Biochemist: The target is an AAA domain-containing protein from Segatella copri, and the binder is a nanobody.

Target: MFNRIIIQELKQWRAKKDRKPLIMLGARQVGKTSVLQKFGEEYFEHCAYFSLNEEEGVCDIFRKTKNPLQIIEQLSYLTSEPILPQKTLLILDEIQDCPEAISAMKYFCEKTPEYVVACAGSLLGLAFGHQGFSFFLIIFNEKKDIWVKRGEEWVKR

Starting design: QVQLQESGGGLVQAGGSLRLSCAASGSISSIYYAGWYRQAPGKQRELVAVILLEVTDYADSVKGRFTISRDNAKNTVYLQMDSLRPEDTAVYYCNARMEGDPSRSYWGQGTQVTVSS

Predicted starting complex, target first:
Amino acid sequence: MFNRIIIQELKQWRAKKDRKPLIMLGARQVGKTSVLQKFGEEYFEHCAYFSLNEEEGVCDIFRKTKNPLQIIEQLSYLTSEPILPQKTLLILDEIQDCPEAISAMKYFCEKTPEYVVACAGSLLGLAFGHQGFSFFLIIFNEKKDIWVKRGEEWVKR
Amino acid sequence: QVQLQESGGGLVQAGGSLRLSCAASGSISSIYYAGWYRQAPGKQRELVAVILLEVTDYADSVKGRFTISRDNAKNTVYLQMDSLRPEDTAVYYCNARMEGDPSRSYWGQGTQVTVSS
Repeated sequence: MFNRIIIQELKQWRAKKDRKPLIMLGARQVGKTSVLQKFGEEYFEHCAYFSLNEEEGVCDIFRKTKNPLQIIEQLSYLTSEPILPQKTLLILDEIQDCPEAISAMKYFCEKTPEYVVACAGSLLGLAFGHQGFSFFLIIFNEKKDIWVKRGEEWVKR
Repeated sequence: QVQLQESGGGLVQAGGSLRLSCAASGSISSIYYAGWYRQAPGKQRELVAVILLEVTDYADSVKGRFTISRDNAKNTVYLQMDSLRPEDTAVYYCNARMEGDPSRSYWGQGTQVTVSS
């Protein structure tokens, strides 16, 4: 039930014409990273995963440029997975550890929407609510209750 | 005009407990997001607990000892602090956002917590 509901929301998010970058927030035990990786494995040709708190140099790429194509090029040197428009799910985990990556998501949405980007992070680590840019948000707790932000409203799934 | 009032601070022995409250007044809207921050003398303010809707998260230094909760009927957020340590000594501040105005947050005046050995 829980994974099926999240996968259903991810499929709907992927299909949106004006798709915004996704952030998945939730308790570590509920497996937000593994759900994203499962989604990438099942619905994309490639899945490129980066952890912003464990992989040195990844956040430095976001610090050096805000140009999405330059970011993609530099990330491609750090993985064997191709990062291709439409075909690759790009996963940025622990996004709260790199504020520059959070800021860059606006430019991915505006300039290169063909790249499908999903983020995961902690509620504590995000300065929630002061960004001038909105994300597609999925939030879930340790009890596997799920909320999705639709416009300015939260919907429990 | 929204105002937040913290209460429940005080002096407590190490190993003891306190419950902080943060009550919102001046709005018909409920608190949907709240964070508890603390600031010890000479230190930067740090976020220790957060609640968004029904989802909570905690700093590693307080995980397992502190519990954040919300009572919408009273428009109040709580921080239950158990197994208190001298290093928890600080002024505790509530930061909250109200439904219908997610772009604006409000701060309380702070409540002192002092944990003696």

Numbering each chain sequentially, how does the nanobody sit?

Structural biologist: All structures and binding effects here are computed, not measured. The nanobody's CDR2 lies across the target's helical Leu123 and Leu124 and its strand residues Ile139, Phe140, Asn141, Trp147 and Trp154. Framework Leu47 also meets target Leu124. This design is our first reference, and any mutant that improves on the reference replaces it.

Biochemist: Binder Glu54 rests on target Trp147, near the like-charged Asp145, and binder Arg97 grazes target His130. How does Glu54Ile/Arg97Gly change predicted affinity?

Structural biologist: Predicted affinity falls, and no reliable pose emerges. Isoleucine may suit these partly polar surroundings poorly, or glycine may loosen CDR3; the effects cannot be separated.

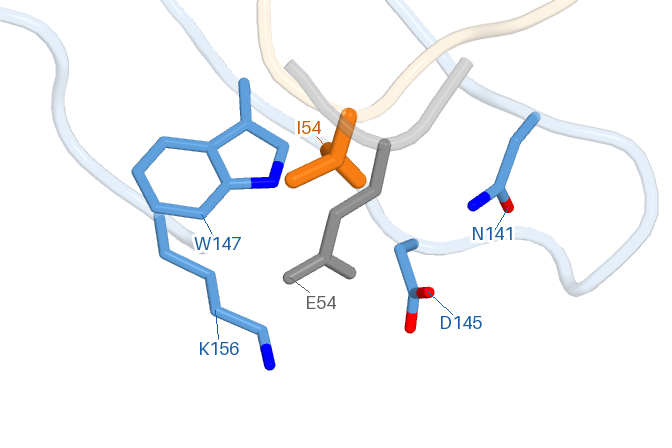
Glu54Ile, with the old side chain gray, the new one orange, and target Asn141, Asp145, Trp147 and Lys156 blue. Each close-up shows one of several predicted models, with close polar atoms joined by dashes; some don't hold up in repeat predictions, and the text doesn't count them.

Biochemist: Binder Leu52 touches target Leu123 and Ile139. What is the expected effect of Leu52Asn?

Structural biologist: It is expected to diminish binding greatly. The nanobody has no convincing placement, probably because a polar amide is costly to bury between aliphatic side chains.

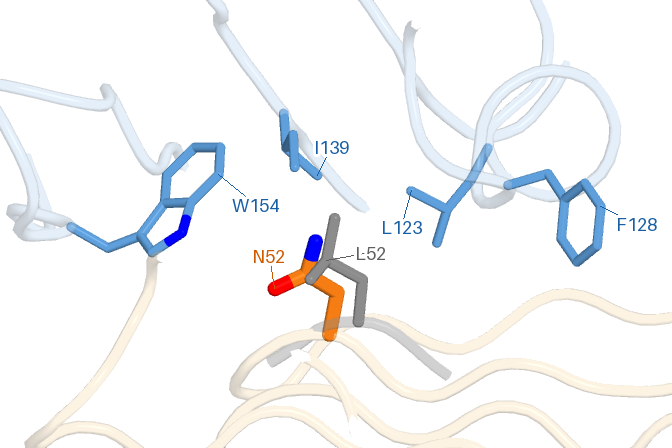
Leu52Asn beside target Leu123, Phe128, Ile139 and Trp154.

Biochemist: Binder Leu53 lies against target Trp147 and Trp154. Would Leu53Asp help or hurt?

Structural biologist: Hurt, by the prediction, and the pose becomes uncertain. A short, charged side chain is probably a poor cover for two indole rings.

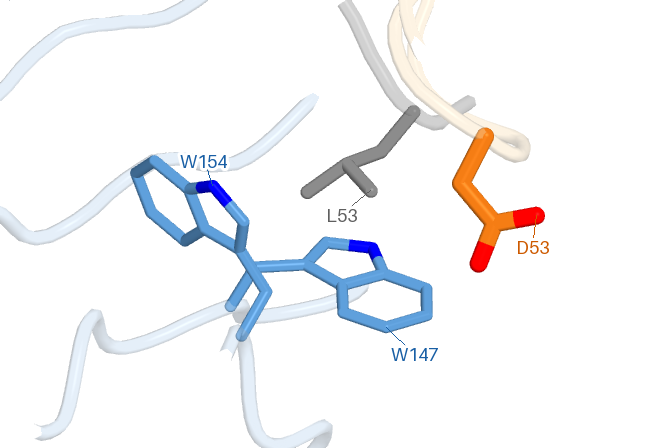
Leu53Asp beside target Trp147 and Trp154.

Biochemist: Binder Val55 contacts target Leu123, Ile139, Phe140, Asn141 and Trp147, while binder Asp57 hydrogen-bonds to the target backbone at Leu123 and Leu124. Describe the effect of Val55Gly/Asp57Gly.

Structural biologist: Predicted affinity falls sharply, with no dependable pose. Lost packing, lost hydrogen bonds and added flexibility could each contribute.

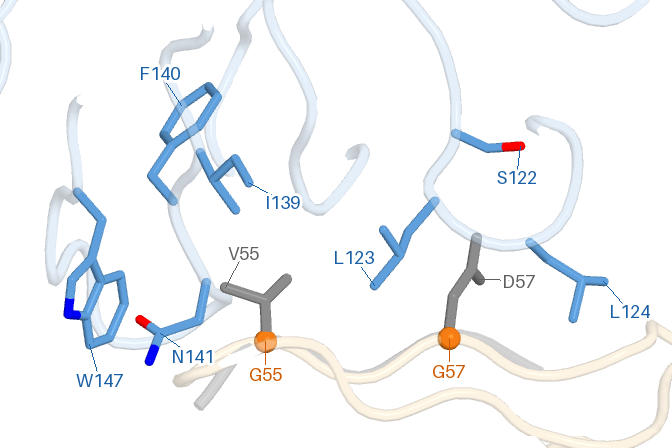
Val55Gly/Asp57Gly laid onto the earlier pose, near target Leu123, Leu124, Ile139 and Asn141.

Biochemist: Back to binder Glu54, beside target Trp147 and Asp145. What should I expect from Glu54Asp?

Structural biologist: It is expected to enhance binding, and this mutant becomes the reference. Asp54 hydrogen-bonds to target Asn141 and Trp147 and forms a salt bridge with Lys156, though binder Val55 loses its Trp147 contact. The shorter side chain seems to move the same charge away from target Asp145 and toward suitable partners.

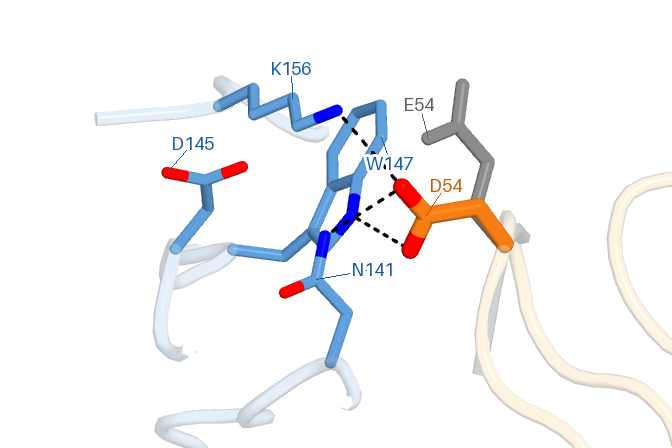
Glu54Asp among target Asn141, Asp145, Trp147 and Lys156.

Biochemist: Binder Leu52 now touches target Phe128 as well as Leu123 and Ile139. Does Leu52Asn help or hurt in this background?

Structural biologist: It is predicted to hurt badly, again leaving the pose unresolved. The bonds made by binder Asp54 apparently cannot offset a polar residue in this hydrophobic patch.

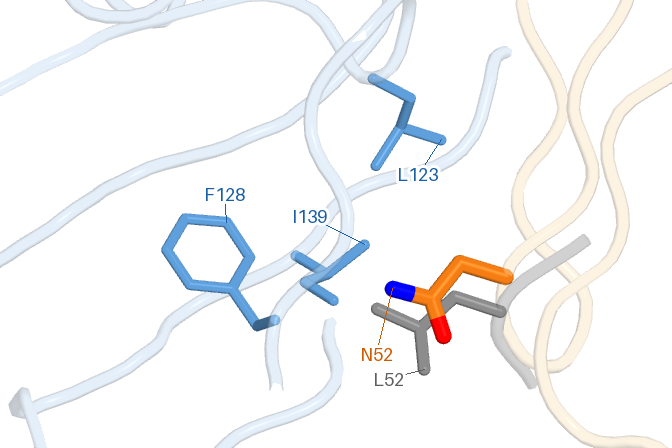
Leu52Asn beside target Leu123, Phe128 and Ile139.

Biochemist: Leu52Thr/Leu53Lys replaces that same leucine and its neighbor on target Trp147 and Trp154. What happens to predicted affinity?

Structural biologist: It falls steeply, and no trustworthy pose appears. Both substitutions make hydrophobic contact positions more polar, echoing the earlier single mutants, so either could be responsible.

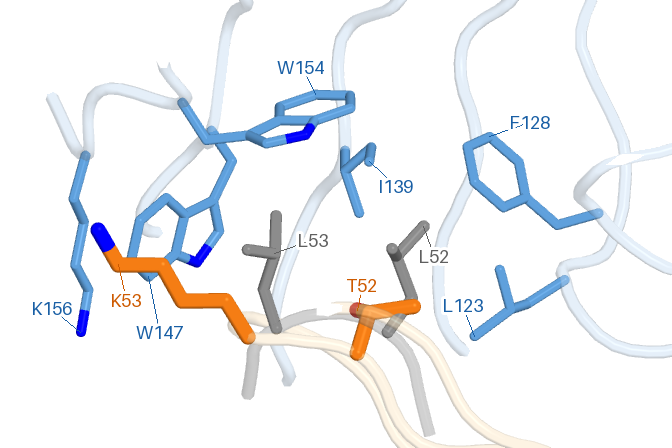
Leu52Thr/Leu53Lys laid onto the earlier pose, near target Leu123, Ile139, Trp147 and Trp154.

Biochemist: Binder Ile28, in CDR1, has no consistent target contact. What is expected from Ile28Val/Leu52Phe, which also changes the residue facing target Leu123, Phe128 and Ile139?

Structural biologist: Essentially no effect on binding is expected, so the reference stays. Val28 makes no lasting contact either, while Phe52 keeps leucine's partners and adds target Trp154. The patch seems to accommodate a larger hydrophobe, though an extra contact need not bring a gain.

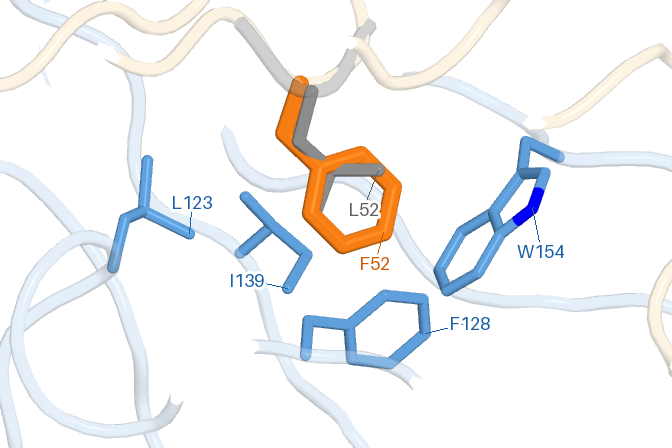
Leu52Phe among target Leu123, Phe128, Ile139 and Trp154.

Biochemist: Binder Tyr33 touches target Phe128, binder Val50 meets target Leu123 and Leu124, and binder Val55 lies against target Leu123 and Ile139 through Asn141. Would Tyr33Leu/Val50Trp/Val55Trp help or hurt?

Structural biologist: Hurt severely, in the prediction, with no credible placement. Tryptophans may overfill the spaces the valines occupy, but no substitution is isolated here.

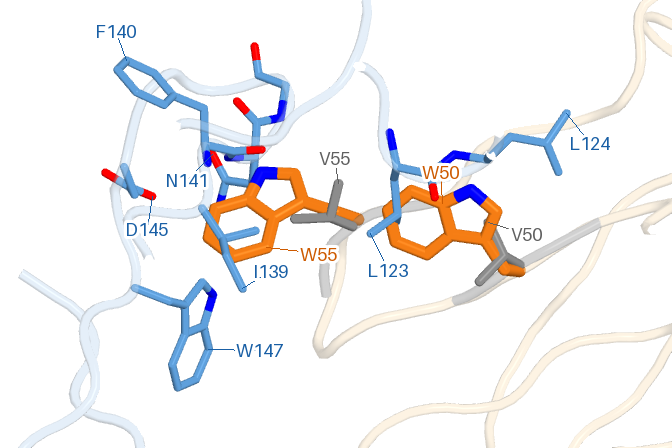
Val50Trp/Val55Trp laid onto the earlier pose, near target Leu123, Leu124, Ile139 and Trp147.

Biochemist: Binder Asp54 bonds to target Asn141, Trp147 and Lys156. Binder Asp57 and Arg97 hydrogen-bond to the target backbone at Leu124 and Gly129, respectively. How does Asp54Asn/Asp57Ser/Arg97Asn change things?

Structural biologist: Predicted affinity drops a long way, and the pose is indeterminate. Neutral Asn54 cannot form the salt bridge, and the shorter Ser57 and Asn97 may miss their backbone partners. How much each matters is unclear.

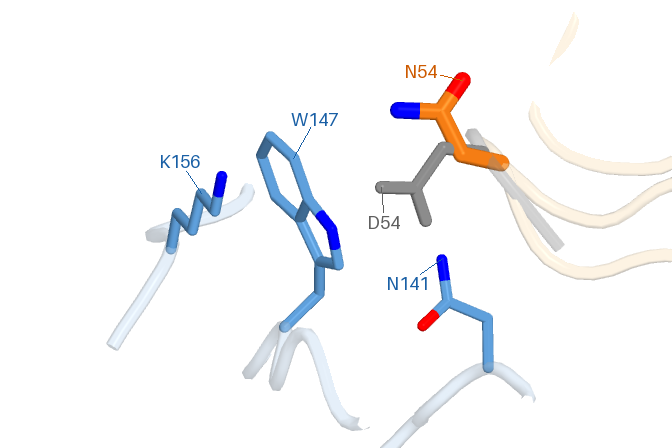
Asp54Asn beside target Asn141, Trp147 and Lys156.

Biochemist: Tyr33Ile/Leu53Tyr/Asp54Thr alters the residues on target Phe128, on the tryptophan pair and in the Lys156 salt bridge. What is the expected effect?

Structural biologist: Binding is expected to stay about level, so the reference stands. Ile33 touches target Ala127 and Phe128, and Tyr53 keeps both tryptophans. Thr54 hydrogen-bonds to target Asp145 and Trp147 and has a backbone hydrogen bond with Asn141. These contacts may compensate for the missing salt bridge.

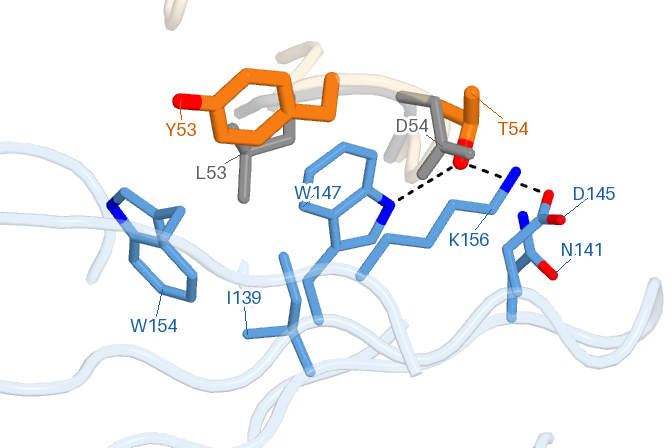
Leu53Tyr/Asp54Thr near target Asn141, Asp145, Trp147, Trp154 and Lys156.

Biochemist: Binder Tyr32 leans on target Phe128 and Trp154. Does Tyr32Phe help or hurt?

Structural biologist: It is predicted to hurt. Phe32 only brushes those rings. Binder Asp54 loses its packing against target Asn141 and sits near the negative Asp145, and binder Arg97 no longer rests on target Gly129. The hydroxyl may help position the ring, though the contacts do not show how.

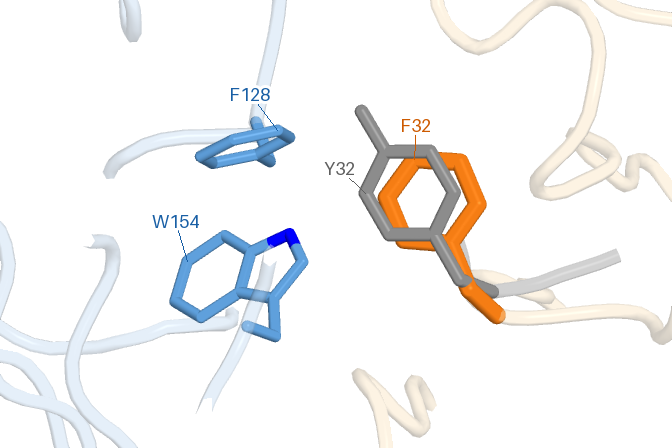
Tyr32Phe beside target Phe128 and Trp154.

Biochemist: Binder Tyr33 and Leu52 both touch target Phe128, the leucine also meeting Leu123 and Ile139. Describe the change with Tyr33Leu/Leu52Phe.

Structural biologist: Predicted affinity rises greatly, making this the reference. Leu33 covers target Ala127 and Phe128, while Phe52 contacts target Leu123, Ala127, Ile139 and Trp154. Binder Leu47 and Asn95 now reach Phe128 too, and binder Arg97 shifts from target Gly129 to Gln131. Since Leu52Phe changes little alongside Ile28Val, Leu33 probably matters, alone or with Phe52, perhaps by letting the target helix settle closer.

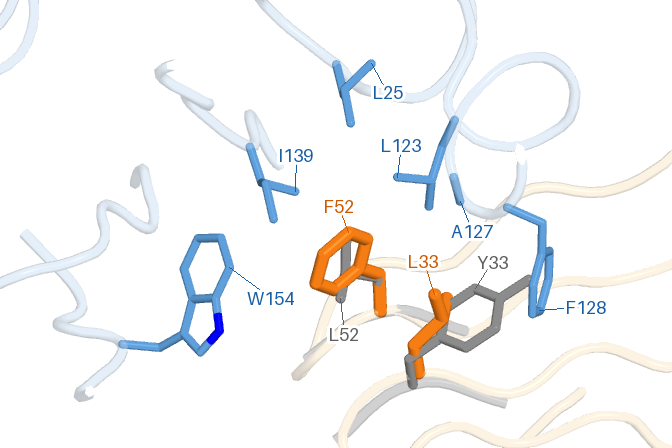
Tyr33Leu/Leu52Phe among target Leu123, Ala127, Phe128, Ile139 and Trp154.

Biochemist: In the binder's CDR3, Arg97 hydrogen-bonds to target Gln131 and the Phe128 backbone, Met98 has no regular contact, and Pro102 grazes target Gln131. What is expected of Arg97Tyr/Met98Phe/Pro102Ser?

Structural biologist: It is expected to enhance binding, and all three substitutions enter the reference. Tyr97 lies against target Phe128, which binder Asn95 no longer touches. Ser102 hydrogen-bonds to target Lys149, and Phe98 finds no stable partner. The aromatic packing or the new hydrogen bond could explain the gain.

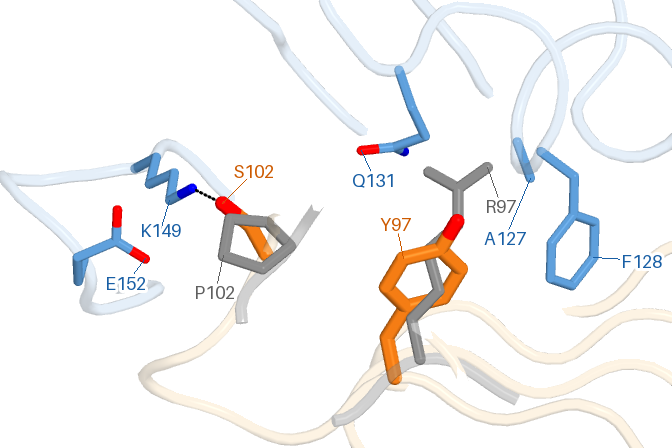
Arg97Tyr/Pro102Ser near target Phe128, Gln131, Lys149 and Glu152.

Biochemist: Binder Asp57 sits against target Leu123 and Leu124, bonding to the latter's backbone. Binder Gly100 skims target Glu152, and binder Ser102 holds target Lys149. Would Asp57Met/Gly100Arg/Ser102His help or hurt?

Structural biologist: It is predicted to hurt greatly, with no well-defined pose. Methionine cannot reproduce aspartate's backbone bond, and the bulkier CDR3 residues may crowd the interface, but the cause remains unassigned.

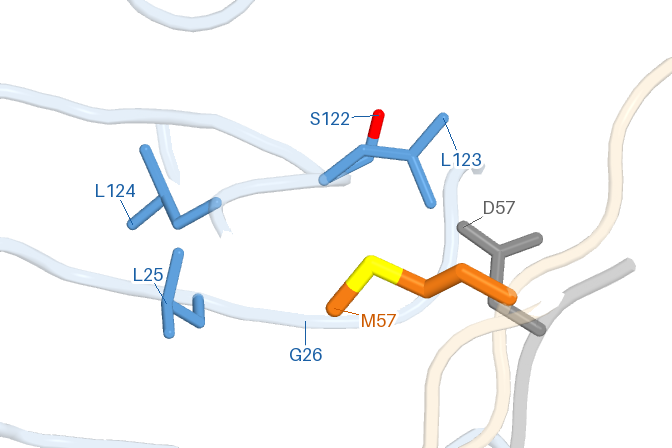
Asp57Met near target Gly26, Ser122, Leu123 and Leu124.

Biochemist: Which design comes out best overall?

Structural biologist: The one carrying Tyr33Leu/Leu52Phe/Glu54Asp/Arg97Tyr/Met98Phe/Pro102Ser. It is predicted to bind far better than the start, with a confidently modelled interface.

Final design: QVQLQESGGGLVQAGGSLRLSCAASGSISSIYLAGWYRQAPGKQRELVAVIFLDVTDYADSVKGRFTISRDNAKNTVYLQMDSLRPEDTAVYYCNAYFEGDSSRSYWGQGTQVTVSS

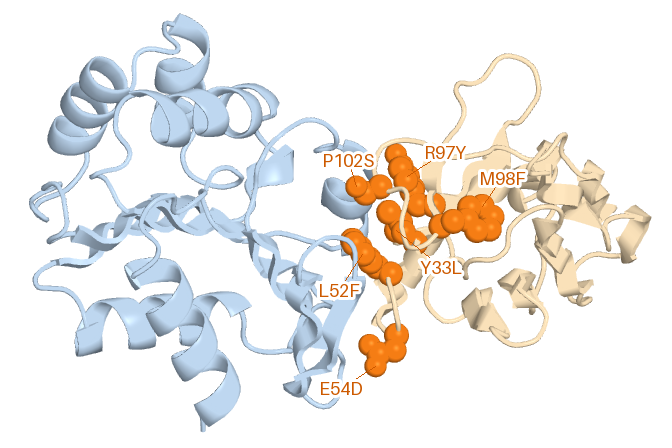
The final complex, with the target pale blue, the binder pale orange and the side chains that differ from the start as orange spheres.

Biochemist: What does this target want from a binder?

Structural biologist: The predictions favor a hydrophobic center over the target's Leu123-to-Phe128 stretch, Ile139 and two tryptophans. In the binder, that means Leu33 paired with Phe52, compact valines at 50 and 55, and leucine, or possibly tyrosine, at 53. Binder Tyr32 covers target Trp154, while binder Leu47 and Tyr97 meet target Phe128.

Around that center, they favor short polar side chains: Asp54 for target Asn141, Trp147 and Lys156, Asp57 for the target backbone, and perhaps Ser102 for target Lys149. They disfavor small polar or charged residues at binder positions 52 and 53, and removal of the Tyr32 hydroxyl. Tryptophan at 50 or 55, glycine at 55 and replacement of Asp57 also look unfavorable, although that evidence comes only from combined substitutions.